# Residue replacements in a nanobody designed against an archaeal DUF4443 protein

The surface that the nanobody covered on its target, an archaeal DUF4443 domain-containing protein, was largely helical, with leucines and alanines set among polar and charged side chains. All structures and binding effects described here were inferred by computation, and none was observed experimentally.

Target sequence: MERLAESKVVSVTETGVQLSKLGKQSLHKLLRQLSIKKILPLPESDLVIGSAAMSIHVIGAYRPGMTGVPQRDEAIKAGAEGTITVAAMGRKLVIPPDNKNLAVLAPRENARLREGFEPSDKDLVVIGFGKDSSRALAGALAAVLSLQER

Starting nanobody sequence: QVKLEESGGGLVQAGGSLRLSCAASERSDDLVLMAWFRQAPGAEREFVAVIIWNGGSAYYADSVKGRFTISRDNAKVTVYLQMNNLKREDTAVYFCAVLRLDDGYFDVGDLAYWGQGTQVTVSS

Predicted starting complex, target first:
Amino acid sequence: MERLAESKVVSVTETGVQLSKLGKQSLHKLLRQLSIKKILPLPESDLVIGSAAMSIHVIGAYRPGMTGVPQRDEAIKAGAEGTITVAAMGRKLVIPPDNKNLAVLAPRENARLREGFEPSDKDLVVIGFGKDSSRALAGALAAVLSLQER
Amino acid sequence: QVKLEESGGGLVQAGGSLRLSCAASERSDDLVLMAWFRQAPGAEREFVAVIIWNGGSAYYADSVKGRFTISRDNAKVTVYLQMNNLKREDTAVYFCAVLRLDDGYFDVGDLAYWGQGTQVTVSS
């Protein structure tokens, strides 16, 4: 049985490169191209009851006027149930466009994202969810791609 | 384990076109994305294009944007790279990669699979 958050943490690190040289190096380059710093599973998330969830930390991707709707739409095309787009605004994690405070909506998830990612101002955390981790990840990745096509 | 087979490389004059194919040997149920990378002699392998398997969302390196198009055929579990207006700088071995996620385990590095590559040579 795998470790939950720690054993499933995906980061751009030397360890990943050493496990499968060309494959790991090339994947890390793609992640950097997309401004992805880290990918974490969110097992048994309070935000998405009964669904698998995968979260992606994207550096500096917040832009004024974001709604998260285009990200959700791309995720559904990729076979996910949807996404939740979280923005770091100063020390708060909020959900655009109403900027509802995640610490109020889902205090446990707020703490997990703060601890796991330590997002900086204007970073995003894109949470994909679906019937399994593969679809959740595909949805989150599709959402992240939509950030690049502005 | 997924087996990938690239094809479609060859010699082409600058300004010409080629279409690369990459067929995966297994079903696409857990397939997350497929991507093309390339490596020129003496250079590091670089990203070219990626497609999210379901829905077909795509992203391109700046150096190929507008000239290359990634697409897929879901039934054949095959990704394509249409390369138009080829330049000498596009000369490289092109590698296909796939990302799969098995249930119960996730390590992105362990989930990436690669083909053997196909040579594209652009002459003047």

Numbering runs sequentially along each chain and follows no antibody scheme. The binder began with its framework against the target's helix around Ser26 and Leu30, CDR2 against Ala78 and Leu145, and CDR3 reaching Leu27 and Leu137. Each round altered the working design, meaning the best one so far.

Round 1. The binder's Leu33 was changed to Pro, Leu99 to Tyr and Gly109 to Asp. Both leucines had grazed target Leu141, and the glycine target Leu27. When these replacements were introduced, predicted binding was greatly weakened, and they were dropped. No reliable pose emerged. Proline may have distorted CDR1, but its effect could not be separated from the others.

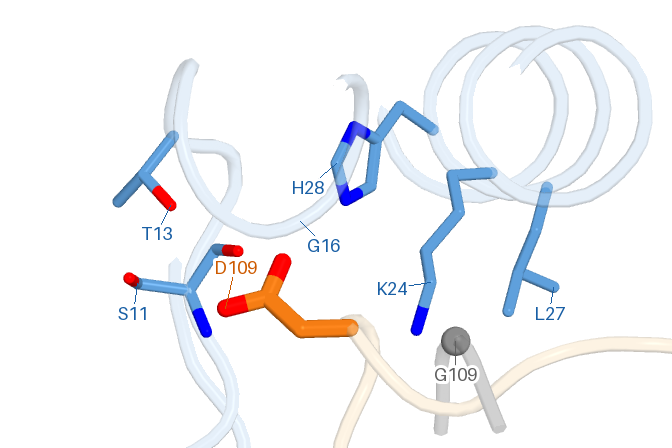
Gly109 to Asp, overlaid on the earlier pose near target Lys24, Leu27 and His28, with the old residue gray, the new one orange and target residues blue. Throughout, dashed lines are the polar contacts of just the one model drawn; the discussion ignores those that don't recur across predictions.

Round 2. Gly104 in CDR3, which had no lasting target contact, was changed to Asp. As modeled, this impaired binding and was discarded. The aspartate found no steady partner either, but the pose shifted, perhaps because the loop relied on glycine's flexibility.

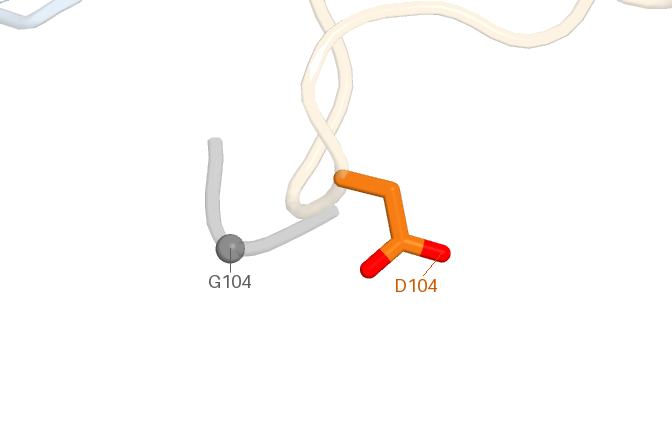
Gly104 to Asp, with the old binder overlaid on the new pose and no target residue close enough to draw.

Round 3. The binder's Leu33 was changed to Phe, Ser57 to Thr and Tyr59 to Asp. On the target, Leu33 had brushed Leu141 and Ser57 had hydrogen-bonded to Glu74, while Tyr59 had bonded to the Gln33 backbone and lain against Gln33, Leu34, Leu145 and Gln148. Under these replacements, predicted binding was worse, and none was kept. Phe33 reached target Leu27, Leu30 and Leu141, and Thr57 preserved its bond and added Leu145, but Asp59 retained only Leu145. Placing a charge beside that leucine may have outweighed the added packing.

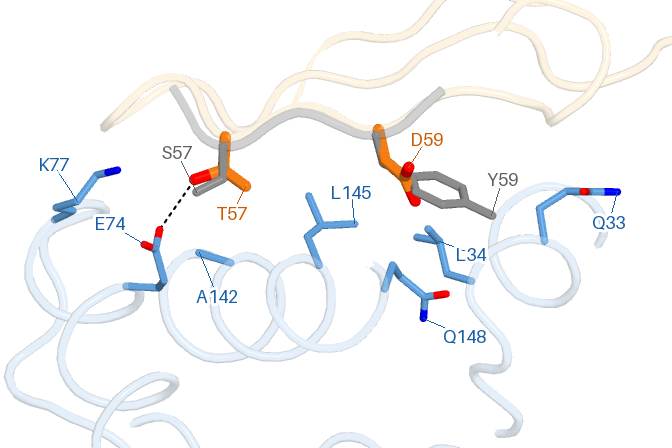
Tyr59 to Asp and Ser57 to Thr, with target Gln33, Leu34, Glu74, Leu145 and Gln148.

Round 4. The binder's Leu33 was changed to Val, Tyr59 to Ala and Asp110 to Tyr. The first two had the contacts just described, and Asp110 had skimmed target Leu19 and Lys24. Carrying these replacements, the binder was expected to attach about as firmly, so the working design stood. The pose shifted: Val33 still grazed target Leu141, Ala59 kept only Leu145, and Tyr110 settled against Leu27. New packing may have offset the lost ring.

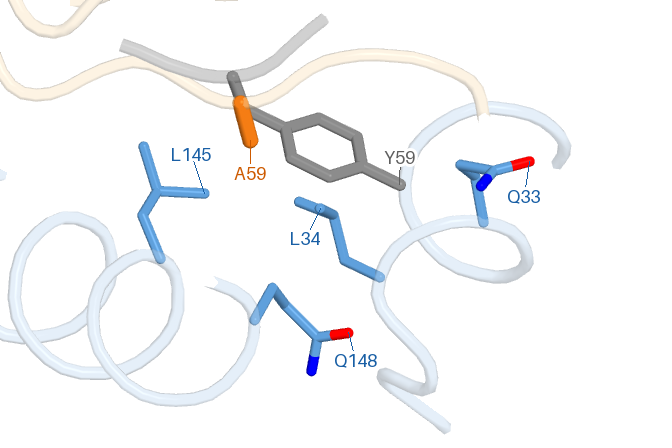
Tyr59 to Ala, with target Gln33, Leu34, Leu145 and Gln148.

Round 5. Asn54 in CDR2, which rested on target Ala78, was changed to Met. This form performed worse than the working design in the prediction and was set aside. Methionine still rested on Ala78, and the binder's Val32 and Leu101 gained contacts with target Ser134, so the contacts did not explain the decline.

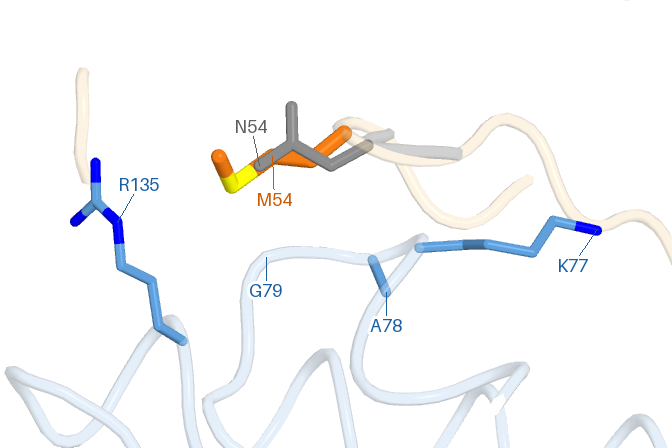
Asn54 to Met, with target Lys77, Ala78, Gly79 and Arg135.

Round 6. The binder's Val32 was changed to Ile, Ile52 to Leu and Gly55 to Ser. Val32 had touched target Ala138, Ile52 had covered Leu141, Ala142 and Leu145, and Gly55 had made a backbone hydrogen bond with Lys77. Together the replacements made the binder bind worse in the model and were rejected. Ile32 added target Ser134 and Leu137, Leu52 kept the same partners, and Ser55 met Ala78. However, the pose shifted and the bonds to Lys77 and Glu74 disappeared, possibly because the CDR2 turn needed glycine.

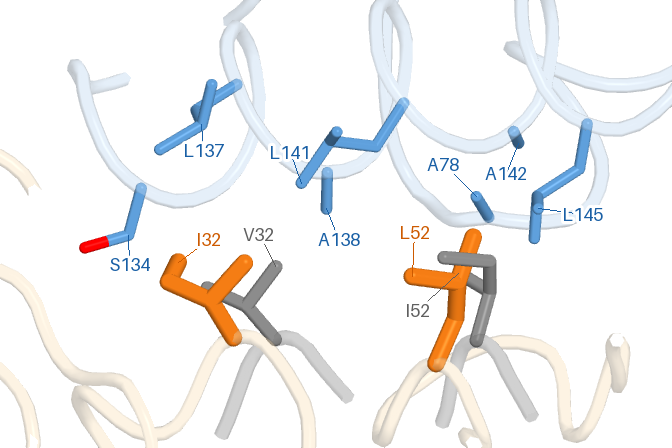
Ile52 to Leu and Val32 to Ile, with target Ser134, Leu137, Ala138, Leu141, Ala142 and Leu145.

Round 7. The binder's Asn54, lying against target Ala78, was changed to Arg. When arginine was introduced, predicted binding improved, and this became the working design. Arg54 packed against both Ala78 and target Arg135, and the binder's Asp29 gained a backbone hydrogen bond to target Ser134. Like charges normally repel, but arginines can stack their flat ends together, which may have made this pairing favorable.

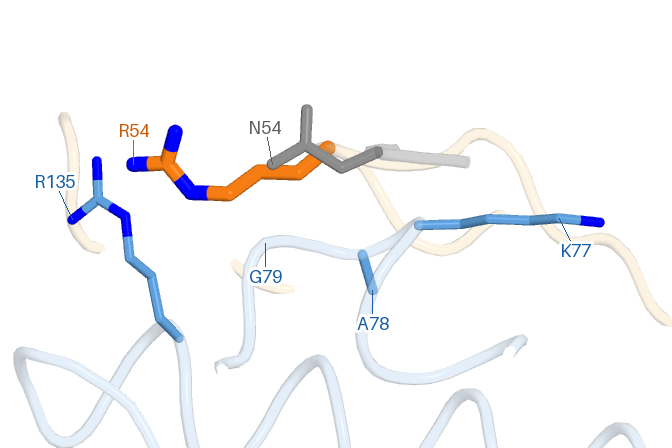
Asn54 to Arg, with target Lys77, Ala78, Gly79 and Arg135.

Round 8. The binder's Val32 was changed to Ala, Leu33 to Ile and Asp107 to Glu. Val32 had sat against target Leu137 and Ala138, Leu33 had brushed Leu30 and Leu141, and Asp107 had grazed Leu4. As modeled, the combination severely impaired binding and was abandoned. The binder could not be placed with confidence. Shrinking Val32 may have removed useful packing, although no single cause was established.

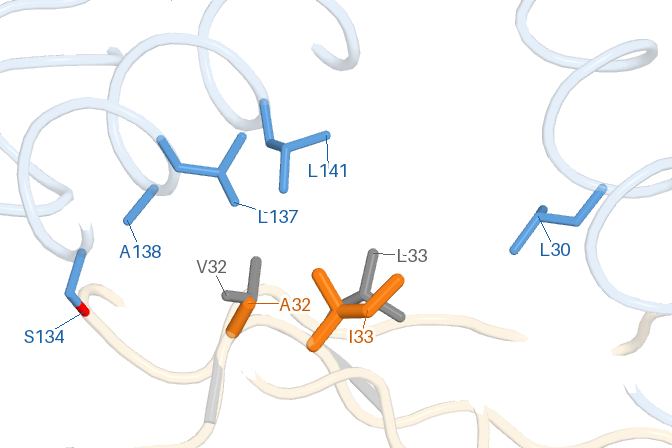
Val32 to Ala and Leu33 to Ile, with target Leu30, Ser134, Leu137, Ala138 and Leu141.

Round 9. The binder's Arg54 was changed to Leu, Tyr105 to Leu and Gly109 to Asp. Arg54 had spanned target Ala78 and Arg135, Tyr105 had no steady partner, and Gly109 had skimmed Lys24. Under these replacements, computed binding was far worse, and the working design was retained. Asp109 met target Lys24 and hydrogen-bonded to His28, and Leu105 grazed Pro41. Leu54 kept only Arg135, while the binder's Asp29 and Val50 lost their contacts. The losses around CDR2 plausibly outweighed the new bond.

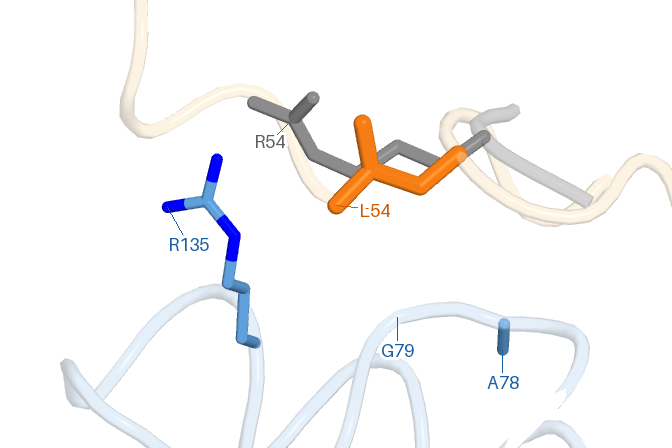
Arg54 to Leu, with target Ala78, Gly79 and Arg135.

Round 10. The binder's Ser57 was changed to Val, Ala58 to Phe and Leu111 to Asp. Ser57 had bonded to target Glu74, Ala58 had brushed Leu145, and Leu111 had no stable contact. The resulting binder was predicted to attach with similar firmness and was not adopted. Val57 exchanged the hydrogen bond for packing against target Ala142 and Leu145, perhaps an even trade. Phe58 only grazed target Arg150, and Asp111 remained unengaged.

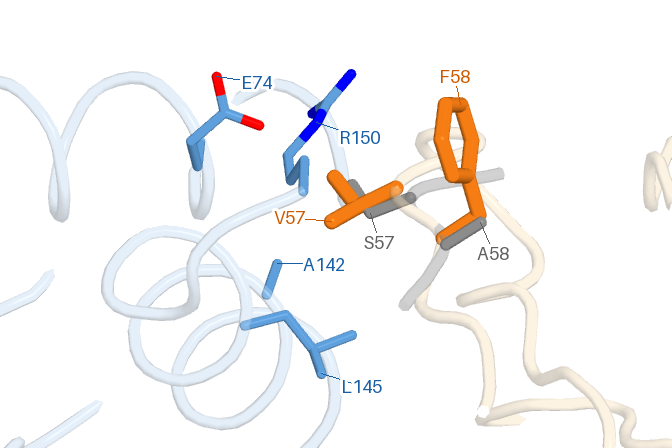
Ser57 to Val and Ala58 to Phe, with target Glu74, Ala142, Leu145 and Arg150.

Round 11. Asp110 in CDR3, then without a steady partner, was changed to Glu. This form performed on a par with the working design in the model and was not kept. The longer side chain skimmed target Lys24 and Leu27, apparently too lightly to matter.

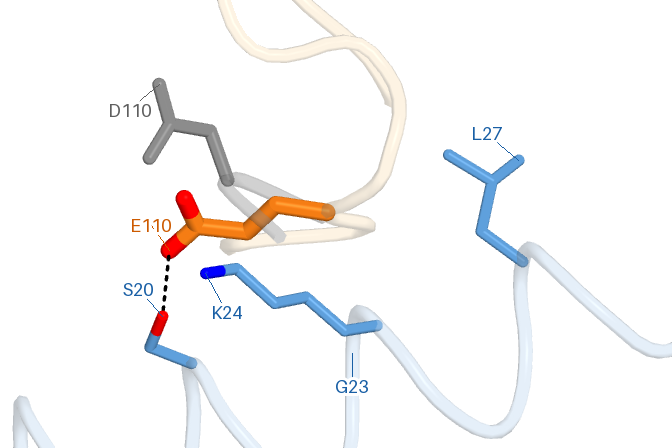
Asp110 to Glu, with target Ser20, Gly23, Lys24 and Leu27.

Round 12. The binder's Arg54 was changed to Trp, Tyr105 to Phe and Tyr113 to Leu. The arginine had lain against target Ala78 and Arg135, while neither tyrosine had a lasting contact. These replacements made predicted binding much worse and were discarded. Trp54 touched only Arg135, Phe105 stayed unengaged, Leu113 grazed target Gly23, and the binder's Asp29 lost its bond. As in round 9, a hydrophobic residue seemed a poor substitute for Arg54, though both rounds also altered Tyr105.

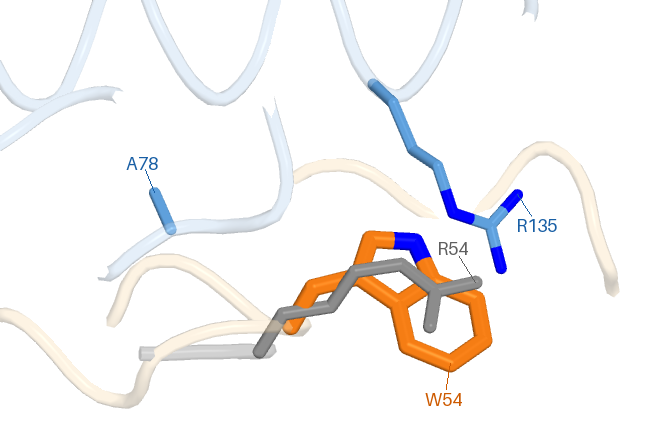
Arg54 to Trp, with target Ala78 and Arg135.

Round 13. In CDR3, Leu101 was changed to Val, Val108 to Leu and Asp110 to Glu. Leu101 had touched target Met54, Ser133 and Leu137, Val108 had touched Leu27, and Asp110 had no steady partner. When these were introduced, computed binding improved, and all were carried forward. Val101 kept Ser133 and Leu137, Leu108 stayed on Leu27, and Glu110 brushed Ser20 and Lys24. The binder's Asp103 also gained contact with target Asp132. Since Glu110 alone had been neutral, the resized hydrophobic pair may have seated the loop better.

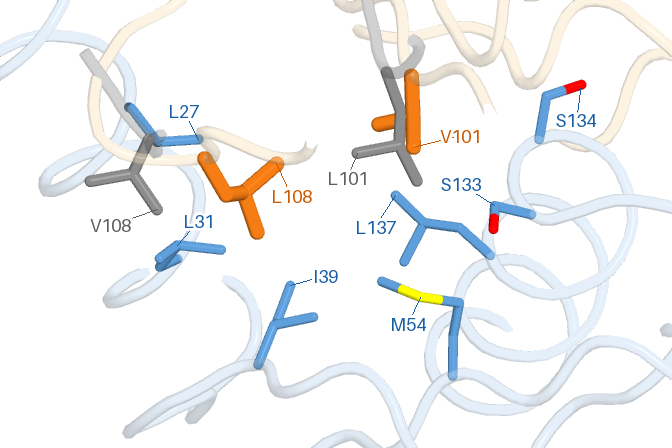
Leu101 to Val and Val108 to Leu, with target Leu27, Leu31, Met54, Ser133 and Leu137.

Round 14. The binder's Ser57 was changed to Asn, Tyr59 to His and Asp103 to Ser. Ser57 had by then only grazed target Glu74, Ala142 and Leu145. Tyr59 had bonded to the target's Gln33 backbone and covered Leu34, Leu145 and Gln148, while Asp103 had touched Asp132 and bonded to Ser133. As modeled, binding appeared essentially unaffected, and the working design stood. Asn57 bonded to Glu74, His59 kept the packing without the bond, and Ser103 disengaged. A new salt bridge from binder Glu110 to target Lys24 may have helped balance the losses.

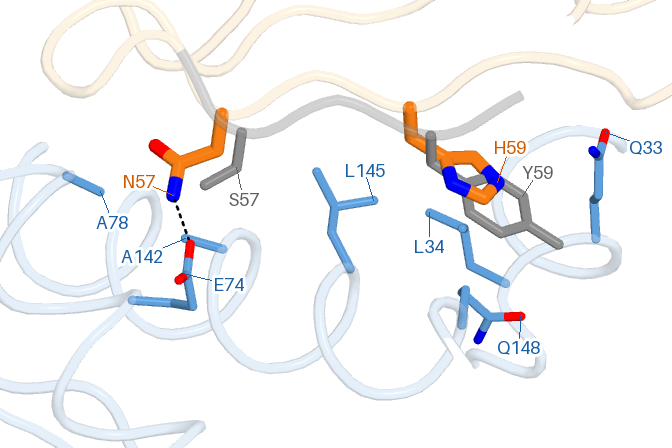
Tyr59 to His and Ser57 to Asn, with target Gln33, Leu34, Glu74, Leu145 and Gln148.

Round 15. Asp30 in CDR1, in light contact with target Ser134, was changed to Asn. Under this replacement, predicted binding was about the same, and it was not retained. Asparagine touched Ser134 just as lightly, suggesting that the charge mattered little. Elsewhere, the binder's Tyr59 lost its bond to target Gln33.

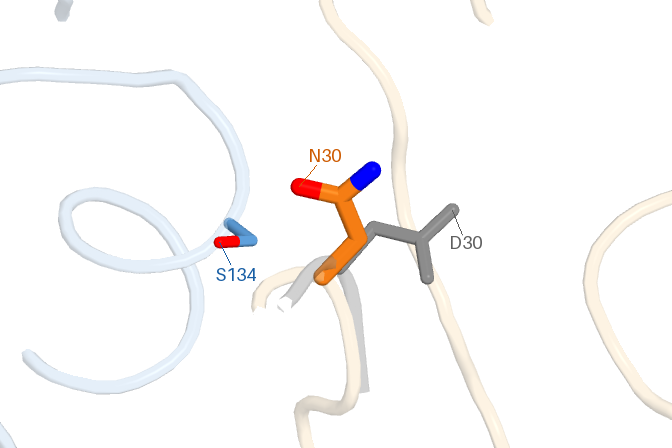
Asp30 to Asn, with target Ser134.

Round 16. Asp29 in CDR1, which made a backbone hydrogen bond to target Ser134, was changed to Glu. Carrying glutamate, the binder was expected to attach about as firmly, so aspartate stayed. Glu29 merely brushed target Ser134 and Arg135, which suggested that the bond was dispensable.

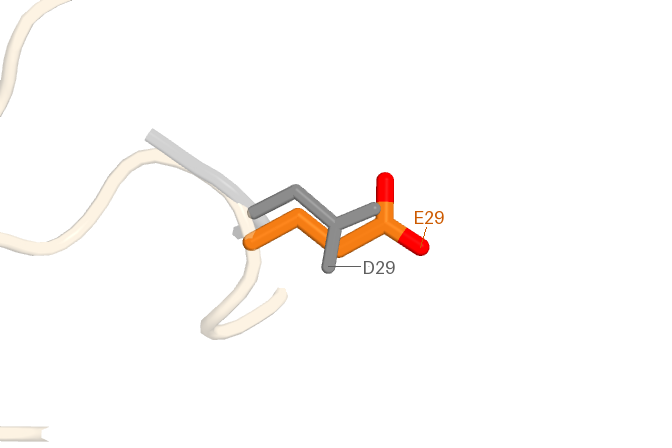
Asp29 to Glu, with no target residue close enough to draw.

Round 17. The binder's Ile52 was changed to Phe, Tyr59 to Phe and Leu108 to Ile. Ile52 had covered target Ala138, Leu141, Ala142 and Leu145, Tyr59 had the contacts given in round 14, and Leu108 had lain on Leu27. This form was predicted to perform worse than the working design and was rejected. Phe52 added target Ala78, which binder Arg54 lost. Phe59 touched only target Leu145 and Glu149, Ile108 stayed on Leu27, and the binder's Phe47 and Val50 lost packing. The bulkier residue at 52 may have displaced its neighbors.

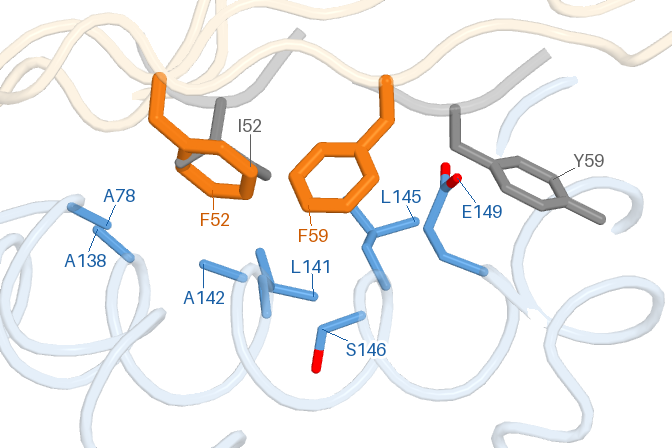
Ile52 to Phe and Tyr59 to Phe, with target Ala78, Ala138, Leu141, Ala142, Leu145 and Glu149.

Round 18. The binder's Leu31 was changed to Ile, Leu33 to Phe and Gly109 to Asp. Leu31 had grazed target Ser134, Leu33 had grazed Leu141, and Gly109 had skimmed Lys24 and Leu27. The replacements made the binder bind better in the model and were all kept. Ile31 remained peripheral, Phe33 packed against Leu141, and Asp109 formed a salt bridge with Lys24 and a hydrogen bond to target His28. Fuller packing and complementary charge probably contributed, although neither was tested alone. Phe33 and Asp109 had each appeared in rejected designs, so their value may have depended on the accompanying residues.

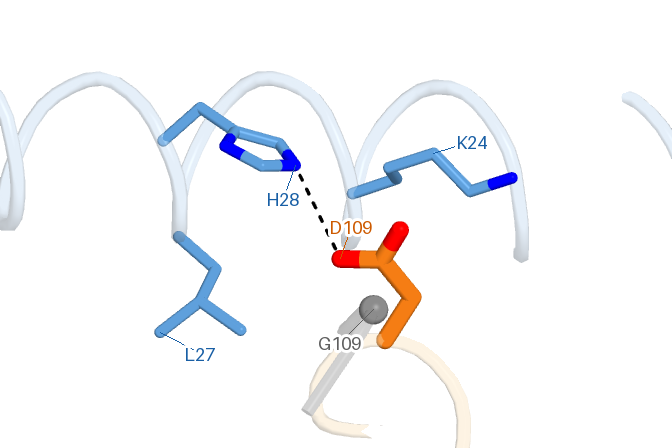
Gly109 to Asp, with target Lys24, Leu27 and His28.

The design from round 18 was the best overall, with a confidently modeled interface and far better predicted binding than the start. It carried Ile31, Phe33, Arg54, Val101, Leu108, Asp109 and Glu110.

Final nanobody sequence: QVKLEESGGGLVQAGGSLRLSCAASERSDDIVFMAWFRQAPGAEREFVAVIIWRGGSAYYADSVKGRFTISRDNAKVTVYLQMNNLKREDTAVYFCAVLRVDDGYFDLDELAYWGQGTQVTVSS

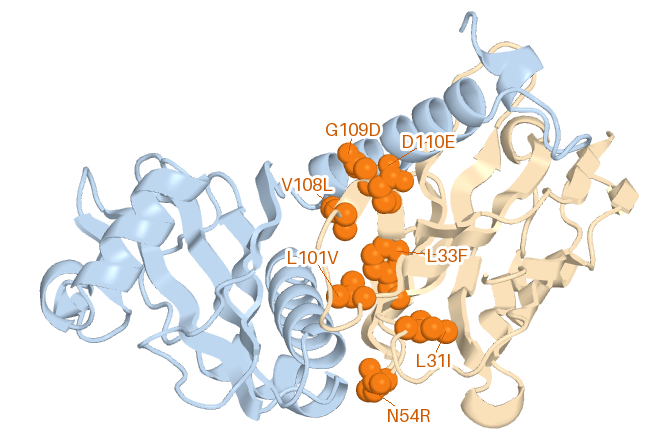
The final complex, with the target pale blue, the binder pale orange and side chains that differ from the start shown as orange spheres.

The predictions favored hydrophobic side chains of suitable size over the target's helices. The binder's Val32, Phe33 and Ile52 covered the target's stretch from Leu137 to Leu145, Leu108 met Leu27 and Leu31, and Phe106 met Ile39, Pro41 and Met54. The binder's Phe37, Phe47, Val50 and Trp114, never varied, lay along the target's helix from Gly23 to Gln33. Tyrosine or histidine at binder position 59 covered target Leu34, Leu145 and Gln148, although alanine was tolerated in one combination.

Among polar contacts, the predictions most clearly favored Arg54 beside target Ala78 and Arg135, the only gain isolated by a single replacement. The best design also placed acidic residues opposite target lysines, with Asp109 at Lys24 and Glu44 at Lys29. Binder position 57 tolerated either a hydrogen bond donor or a small hydrophobic group, and conservative changes at 29, 30 and 110 mattered little. The predictions argued against Asp at 104 and Met at 54. Less certainly, because other replacements accompanied them, they also disfavored Leu or Trp at 54, Ala at 32, Pro or Ile at 33, Phe at 52, Asp at 59 and the loss of Gly55.